The target was an HNH endonuclease from Bacilli.

Target sequence: MEHKSLQSLVFQELRKLMESKIPNRTVEYLDSRISRYSMKSGKCEITKQFLPAKAVHCHHYLPKSLGGDDKFDNLRIIHKDIHLLIHTTNKMIIDHYVHELKLVPEQIAKINLYRKMCNLQNIQ

Starting minibinder sequence: DEFYEAIKTFLLLIIFFLSISSKSVSKEIIKKLKEFLKDFIDFAKEASKTSSPEEFEKKVKRWFQKNYATVLKDAVKLIEKSEKQ

Predicted starting complex, target first:
């Protein structure tokens, strides 16, 4: 069994992120995404689980519709399922993902900080 | 400390890149790192002359965050180029 360091895994996924093209995104956004992903060691900022490139969502903390920018400090690397939890108002979906992801109160509190920035009610 | 962890992660990635690279590719990566560090020092010197301590810390952090991706992209491209030989 080949041993792989965290840095080796991050390198592999960074290559994929650098090759992916996201339409209608600025160079600043794409560069900030690379910087934040690598500075977080490829881990979801809420669950702390390592994210392959296909599971990465680079989330605007303050939404662009509310004046958010593409700078590093306004971006968060999160799992795409966490992104869904931040934005959904469907209680059945919320309850499903809180259970399935086995979210603990500290993680729910972080999600609620993100939801508050989007003017959404806290989840339980 | 988030900024400290970011610097540590950057250094660990650079060390990893050097560890998997040939001698000639490593020299090119080190050249890119030297250019980045020179630009950082030049920026930090100017910022220290024109900023309060709080403003200085904010400017330096933001500069590093903005310019970090370029160094990583250059290093990755150098490694990929050598893999295709």
């Amino acid at each position: 069994m080949e041993h792989k360091s965290l840095q080796s895994l991050v390198f592999q996924e960074l290559r994929k992120l650098m090759e992916s093209k996201i339409p209608n995104r600025t160079v600043e956004y794409l560069d900030s995404r690379i910087s934040r992903y690598s500075m977080k060691s490829g881990k979801c900022e809420i669950t702390k689980q390592f994210l392959p490139a296909k599971a990465v969502h680079c989330h605007h903390y303050l939404p662009k519709s509310l004046g958010g920018d593409d700078k590093f400090d306004n971006l968060r690397i999160i799992h795409k399922d966490i992104h869904l939890l931040i934005h959904t108002t469907n209680k059945m979906i919320i309850d499903h993902y809180v259970h399935e992801l086995k979210l603990v109160p500290e993680q729910i509190a972080k999600i609620n900080l993100y939801r508050k920035m989007c003017n959404l009610q806290n989840i339980q | 400390d988030e900024f400290y962890e970011a610097i540590k992660t950057f250094l660990l990635l650079i060390i990893f890149f050097l560890s998997i690279s040939s001698k000639s590719v490593s020299k090119e990566i080190i050249k890119k790192l030297k250019e980045f560090l020179k630009d950082f020092i030049d920026f930090a010197k100017e910022a220290s002359k024109t900023s309060s301590p709080e403003e200085f810390e904010k400017k330096v952090k933001r500069w590093f965050q903005k310019n970090y991706a370029t160094v990583l992209k250059d290093a990755v491209k150098l490694i990929e180029k050598s893999e295709k030989q």

Every structure and every effect on binding described here came from computation, not from laboratory measurement.

## Mutant 1: positions 9 and 65

The binder received T9→N in helix 1 and Q65→L in helix 3. Both original residues lay against target M39; Q65 also touched F72 and made a backbone hydrogen bond to S35. Predicted binding was essentially unchanged, and the starting design remained the reference. N9 added hydrogen bonds to target S41 and the M39 backbone, but binder positions 64 and 65 lost contact with M39, perhaps cancelling the gain.

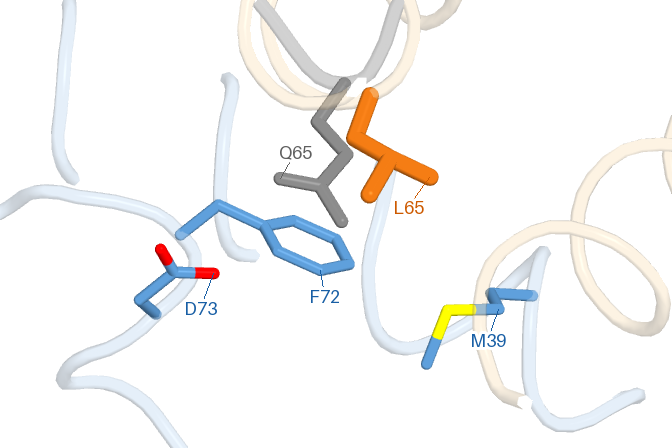
Q65→L near target M39, F72 and D73, with the old side chain gray, the new one orange and target residues blue. Here and below, any dashes link polar atoms that lie close in one sampled model; some don't hold up in repeat predictions, and the text doesn't count them.

## Mutant 2: positions 16 and 62

F16→I replaced a helix 1 ring that rested on target Q7, S8 and F11, while R62→V replaced a helix 3 residue that only grazed target D73. The mutant was a far poorer predicted binder and was discarded. No reliable bound arrangement emerged, so its contacts could not be read. Losing the broad aromatic surface was the likelier cause, although valine also favors helices less than arginine does.

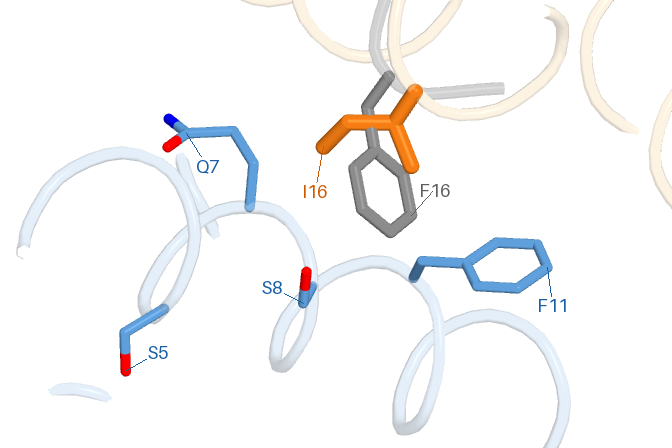
F16→I beside target S5, Q7, S8 and F11.

## Mutant 3: positions 9 and 65

T9→S and Q65→H again altered the threonine on target M39 and the glutamine meeting S35, M39 and F72. The pair was predicted to strengthen binding and became the reference. S9 hydrogen-bonded to target S41 and the M39 backbone, while H65 kept the S35 and F72 contacts. These resembled the contacts of mutant 1, leaving the difference unexplained, though histidine's ring may have suited F72.

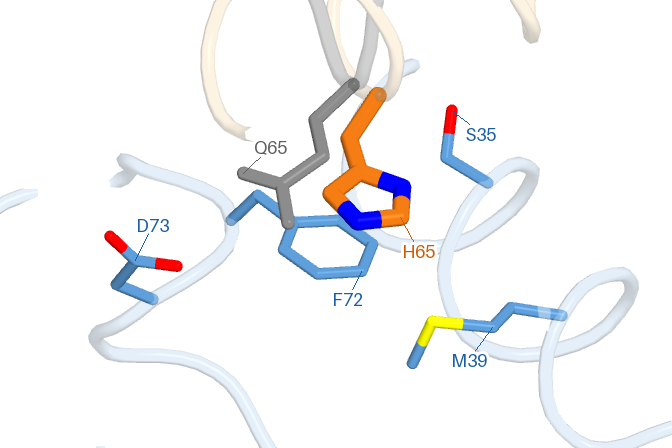
Q65→H among target S35, M39, F72 and D73.

## Mutant 4: positions 9, 16 and 56

This mutant combined S9→N, F16→Y and F56→T. S9 had hydrogen-bonded to target M39 and S41, F16 had covered Q7, S8 and F11, and F56 in helix 3 had no lasting target contact. Predicted binding improved, and all three mutations entered the reference. N9 and Y16 kept their predecessors' partners, and T56 stayed out of the interface. Tyrosine preserved the ring while offering a hydroxyl to a partly polar patch, but no single mutation could be credited.

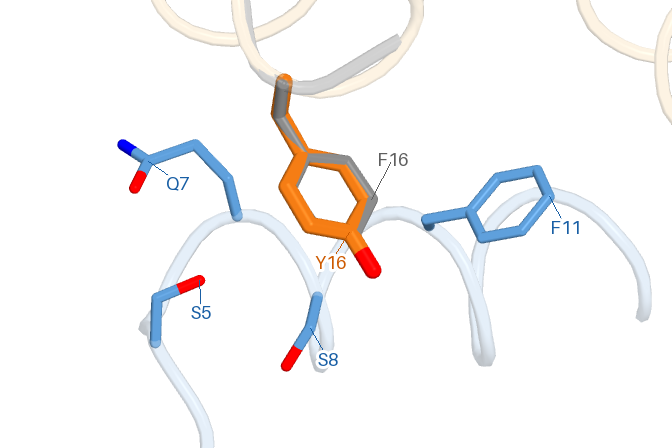
F16→Y beside target S5, Q7, S8 and F11.

## Mutant 5: positions 12, 73 and 79

Next came L12→T, K73→H and I79→F. L12 had touched target Q7, K73 had lain along M18 and formed a salt bridge with D31, and I79 had met F11. Predicted binding fell sharply, so the reference stood. T12 and F79 kept their partners, but H73 offered D31 only a hydrogen bond, and binder V76 lost F11. Giving up the charge pair probably hurt, and the bulkier F79 may have crowded its neighbor.

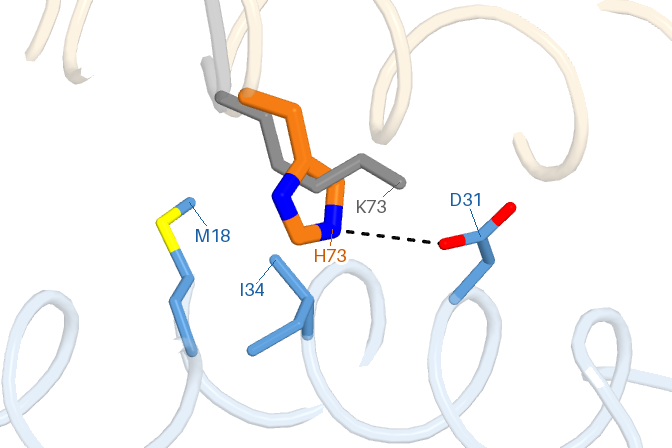
K73→H near target M18, D31 and I34.

## Mutant 6: positions 72 and 80

Helix 3 received L72→K and E80→D. L72 had sat at the fringe of target M18, I34 and S38, while E80 had both leaned on R15 and paired with its charge. The result was a poorer predicted binder and was not kept. The binder docked differently, with K72 forming a salt bridge to target D31; D80 retained the R15 bridge without the packing. A new charge beside a hydrophobic patch may have driven the shift.

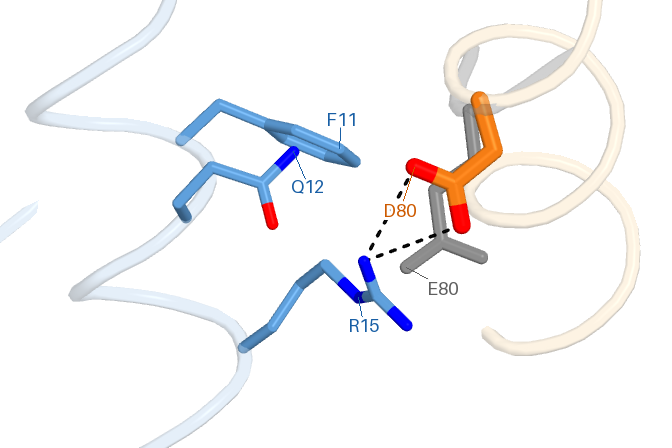
E80→D near target F11, Q12 and R15, with the old binder laid onto the new pose.

## Mutant 7: positions 62 and 76

R62→G removed a side chain that brushed target D73, and V76→A trimmed one that sat against F11 and M18. Together they were predicted to weaken binding and were dropped. A76 still reached both partners, but G62 made no lasting contact and binder E80 lost its salt bridge to target R15. A smaller hydrophobic side chain and a flexible glycine could each have loosened helix 3.

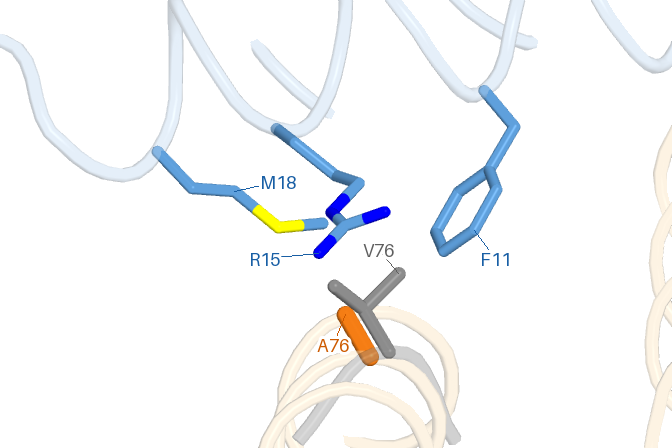
V76→A facing target F11, R15 and M18.

## Mutant 8: positions 2, 13 and 16

Helix 1 took E2→R, L13→Q and Y16→L. E2 had formed salt bridges with target R36 and K40, L13 had rested on Q7 and V10, and Y16 had spanned Q7, S8 and F11. This mutant was a much poorer predicted binder and was rejected. R2 lost contact, probably repelled by the basic target residues; Q13 only skimmed the surface; and L16 no longer reached F11. Any of these losses could have contributed.

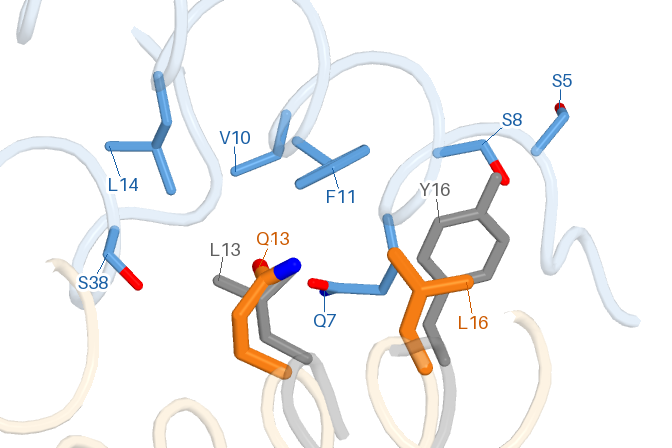
Y16→L and L13→Q near target Q7, S8, V10, F11 and L14.

## Mutant 9: positions 12 and 68

L12→K and Y68→E introduced charges. L12 had touched target Q7, while Y68 had contacted S35 and S38 and hydrogen-bonded to the S35 backbone. Predicted binding barely moved, and the reference was retained. K12 still lay against Q7, and E68 kept only its packing with S35. Neither the leucine nor the tyrosine therefore seemed essential.

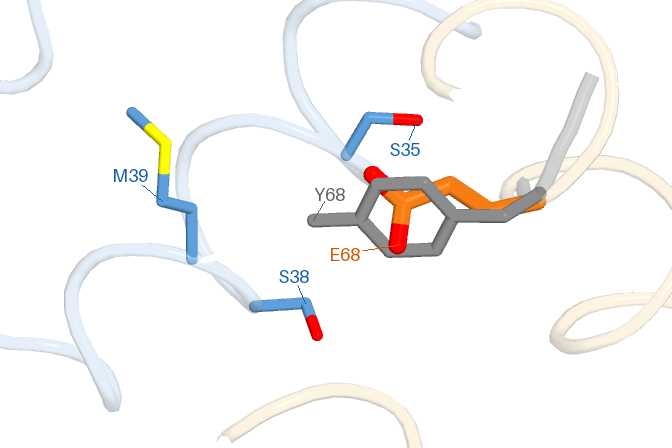
Y68→E near target S35, S38 and M39.

## Mutant 10: positions 17 and 81

F17→M altered a helix 1 residue lying on target F11, and K81→E reversed a helix 3 charge outside the interface. With predicted binding about the same, neither was adopted. M17 maintained the F11 contact, while binder L13 gained F11 and V76 gained R15. Flexible methionine apparently supplied enough hydrophobic surface to stand in for the ring.

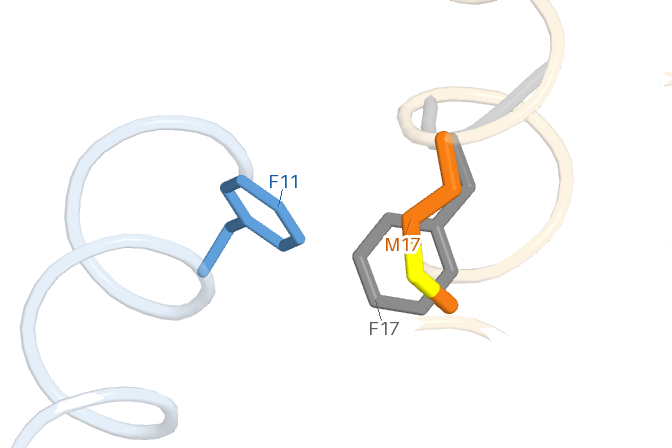
F17→M against target F11.

## Mutant 11: positions 13 and 65

L13→T shortened the side chain on target Q7 and V10, and H65→K replaced the ring on F72. Predicted binding was greatly reduced, and the mutant was set aside. K65 kept F72 and gained a salt bridge to target D73, though it lost the backbone hydrogen bond to S35. T13 left both its partners and merely brushed S38. As in mutant 8, losing leucine's hydrophobic reach was a plausible cause, and the new charge pair did not compensate.

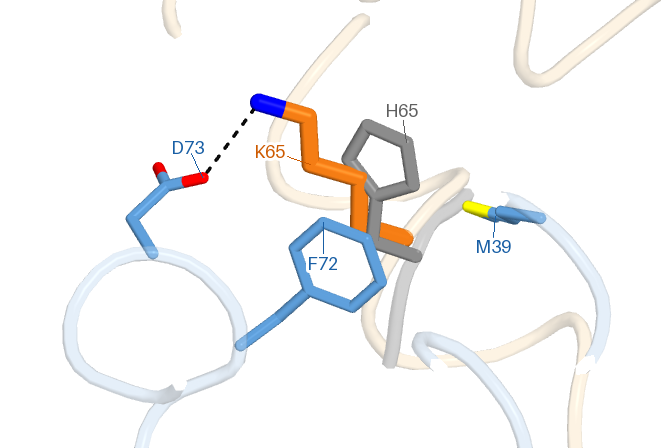
H65→K near target M39, F72 and D73.

## Mutant 12: positions 12 and 77

L12→E changed the leucine beside target Q7, and K77→N changed a helix 3 residue with no persistent target contact. The mutations had little effect on predicted binding and were not carried forward. E12 stayed against Q7 and added a hydrogen bond to it, while N77 remained uninvolved. Having accepted either charge, position 12 seemed a tolerant edge site.

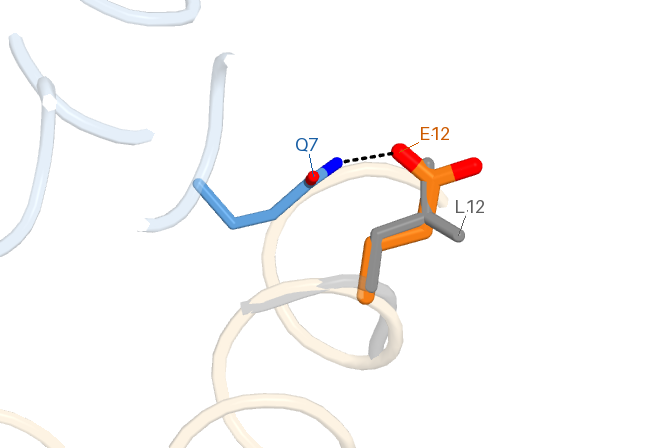
L12→E beside target Q7.

## Mutant 13: positions 2 and 5

E2→T and E5→Q neutralized the start of helix 1. E2 had paired with target R36 and K40 and touched M39, whereas E5 had only approached M39 and K40. Binding was predicted to weaken, so the reference was kept. Neither new residue held on to the target, suggesting that this basic patch favored a negatively charged partner.

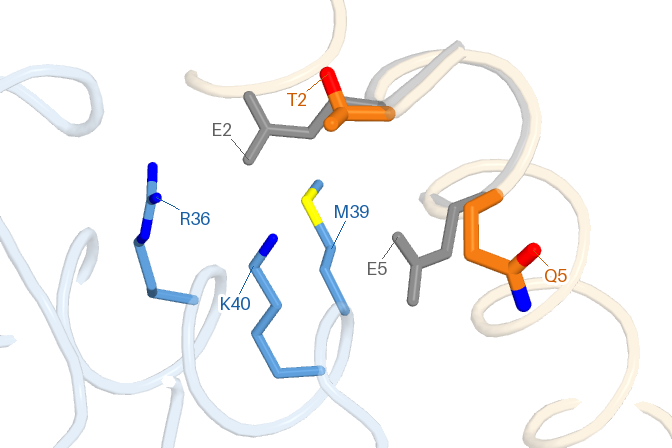
E2→T and E5→Q near target R36, M39 and K40.

## Mutant 14: positions 5 and 13

E5→K and L13→K placed lysines at a residue close to target M39 and K40 and at one resting on Q7 and V10. The mutant, a far poorer predicted binder, was discarded. No dependable complex could be modelled. K13 probably forced a charge into a largely hydrophobic site, and K5 may have repelled target K40.

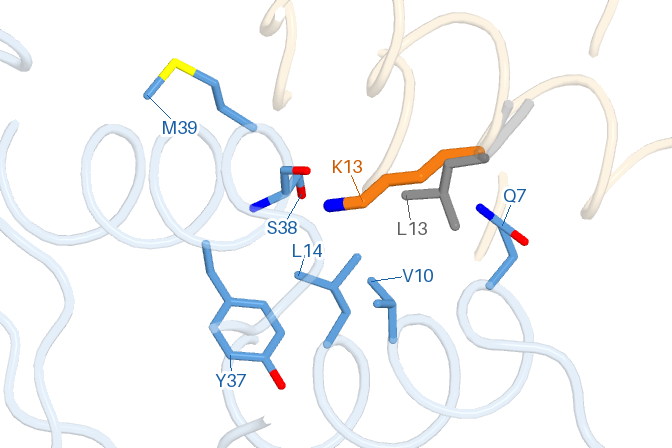
L13→K near target Q7, V10, L14 and S38, with the mutant laid onto the earlier design's pose.

## Mutant 15: positions 68 and 79

Y68→T removed the ring beside target S35 and S38, and I79→L reshaped a side chain on F11. Predicted binding held roughly level, leaving the reference in place. T68 hydrogen-bonded to S35 and touched M39, while L79 retained F11. Position 68 again appeared permissive, and leucine presumably matched isoleucine closely enough in size and hydrophobicity.

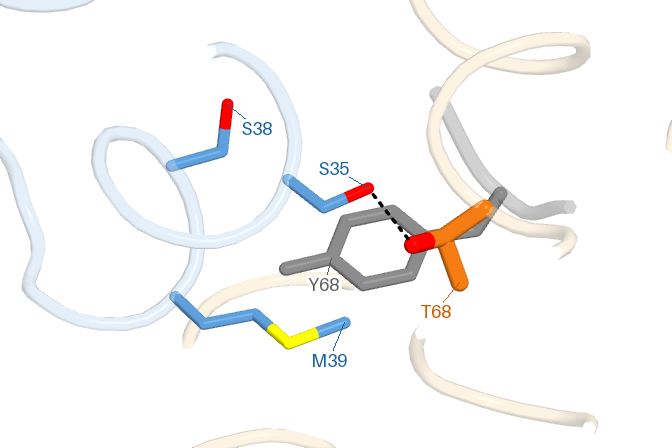
Y68→T near target S35, S38 and M39.

## Mutant 16: positions 5, 16 and 62

This mutant carried E5→Y, Y16→Q and R62→M. E5 had lightly touched target M39 and K40, R62 had grazed D73, and Y16 had covered Q7, S8 and F11. The combination was predicted to weaken binding severely and was rejected. Y5 made no lasting contact, and M62 only brushed target K71. Like leucine before it, Q16 kept Q7 and S8 but lost F11, again pointing to the value of an aromatic ring.

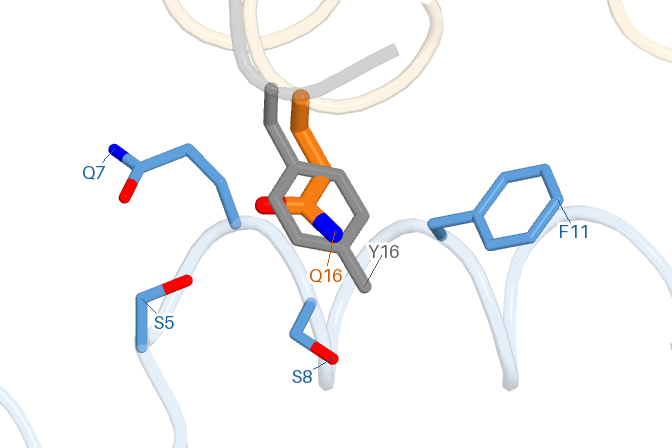
Y16→Q beside target S5, Q7, S8 and F11.

## Mutant 17: positions 2 and 6

E2→F and A6→F put rings at two positions touching target M39, where E2 had also bridged to R36 and K40. Predicted binding was reduced, and the mutations were dropped. Both phenylalanines lay against M39, and F2 also reached target F72. The added hydrophobic contact apparently did not repay the lost salt bridges, though bulk at position 6 may also have hurt.

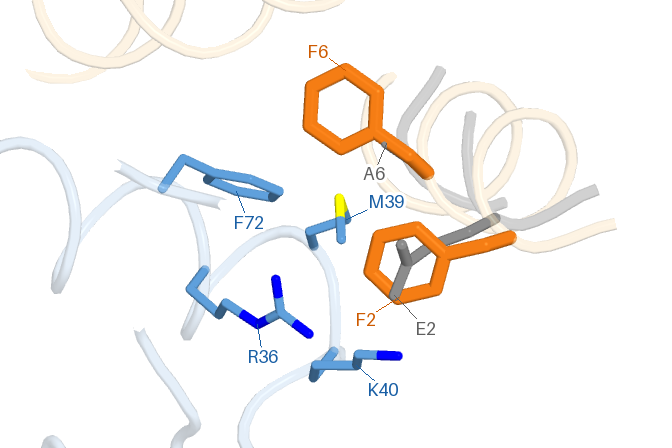
E2→F and A6→F near target R36, M39, K40 and F72.

## Mutant 18: positions 17 and 70

F17→M, at the residue on target F11, was now paired with T70→K, at a helix 3 position that did not engage the target. The mutant was a better predicted binder and became the reference. M17 kept F11, and binder L13 and V76 gained F11 and R15 respectively, while K70 made no lasting contact. The same gains had brought no benefit in mutant 10, so contacts did not explain the result. Lysine may have helped indirectly, through its charge or its stronger helix preference.

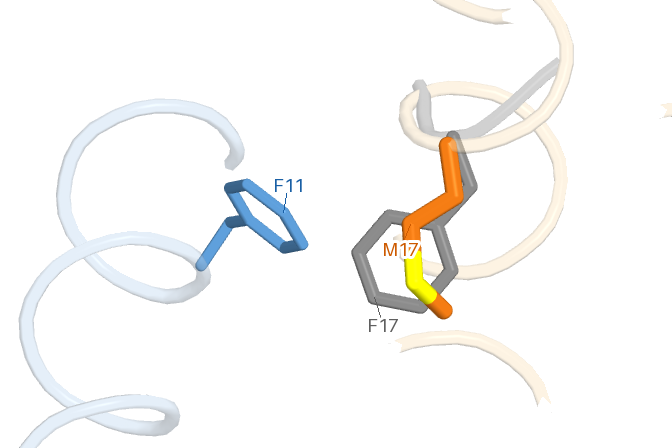
F17→M against target F11.

## Mutant 19: positions 2, 16 and 76

The mutations were E2→D, Y16→D and V76→L. E2 had bridged to target R36 and K40. In this reference, Y16 had hydrogen-bonded to S8 besides covering Q7 and F11, and V76 had met F11, R15 and M18. Predicted binding dropped steeply, and the reference stood. The shorter D2 reached only K40, whose salt bridge with binder E5 disappeared. D16 scarcely touched Q7, and both it and L76 lost F11. Uncovering F11 probably accounted for much of the decline.

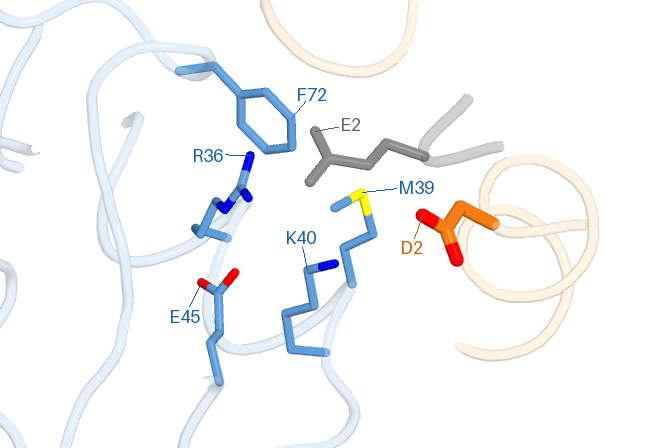
E2→D near target R36, M39, K40, E45 and F72.

## The final design

The best design was mutant 18, a far better predicted binder than the start, with a confidently modelled interface. It carried T9→N, F16→Y, F17→M, F56→T, Q65→H and T70→K.

Final sequence: DEFYEAIKNFLLLIIYMLSISSKSVSKEIIKKLKEFLKDFIDFAKEASKTSSPEETEKKVKRWFHKNYAKVLKDAVKLIEKSEKQ

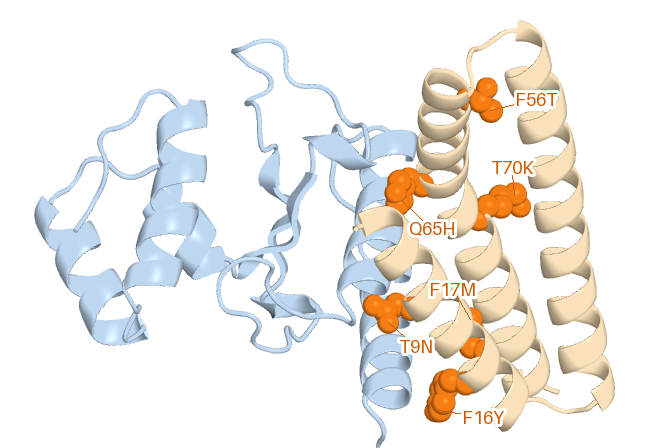
The final complex, with the target pale blue, the binder pale orange and side chains that differ from the start as orange spheres.

## What the predictions favored

Because mutations came in groups, these preferences were inferred from recurring patterns. Above all, the predictions favored a hydrophobic cluster around target F11: leucine at binder position 13, an aromatic ring at 16, methionine or phenylalanine at 17, valine at 76 and isoleucine or leucine at 79, alongside the untested I20. Every mutant with a polar residue at 13 or a nonaromatic one at 16 was a far poorer predicted binder.

Around this cluster, they favored complementary charges: glutamate at binder position 2 for target R36 and K40, lysine at 73 for D31, and glutamate at 80 for R15, supported by E5 and the untested E83. Asparagine or serine at binder position 9 supplied hydrogen bonds to target M39 and S41, and histidine at 65 accompanied a predicted gain beside F72. Binder positions 12 and 68 accepted varied side chains.

The changes to avoid were uncovering target F11, shortening or neutralizing the salt-bridging residues, and introducing positive charge at binder positions 2, 5, 13 or 72. A new salt bridge or ring elsewhere did not make up for such changes in the predictions.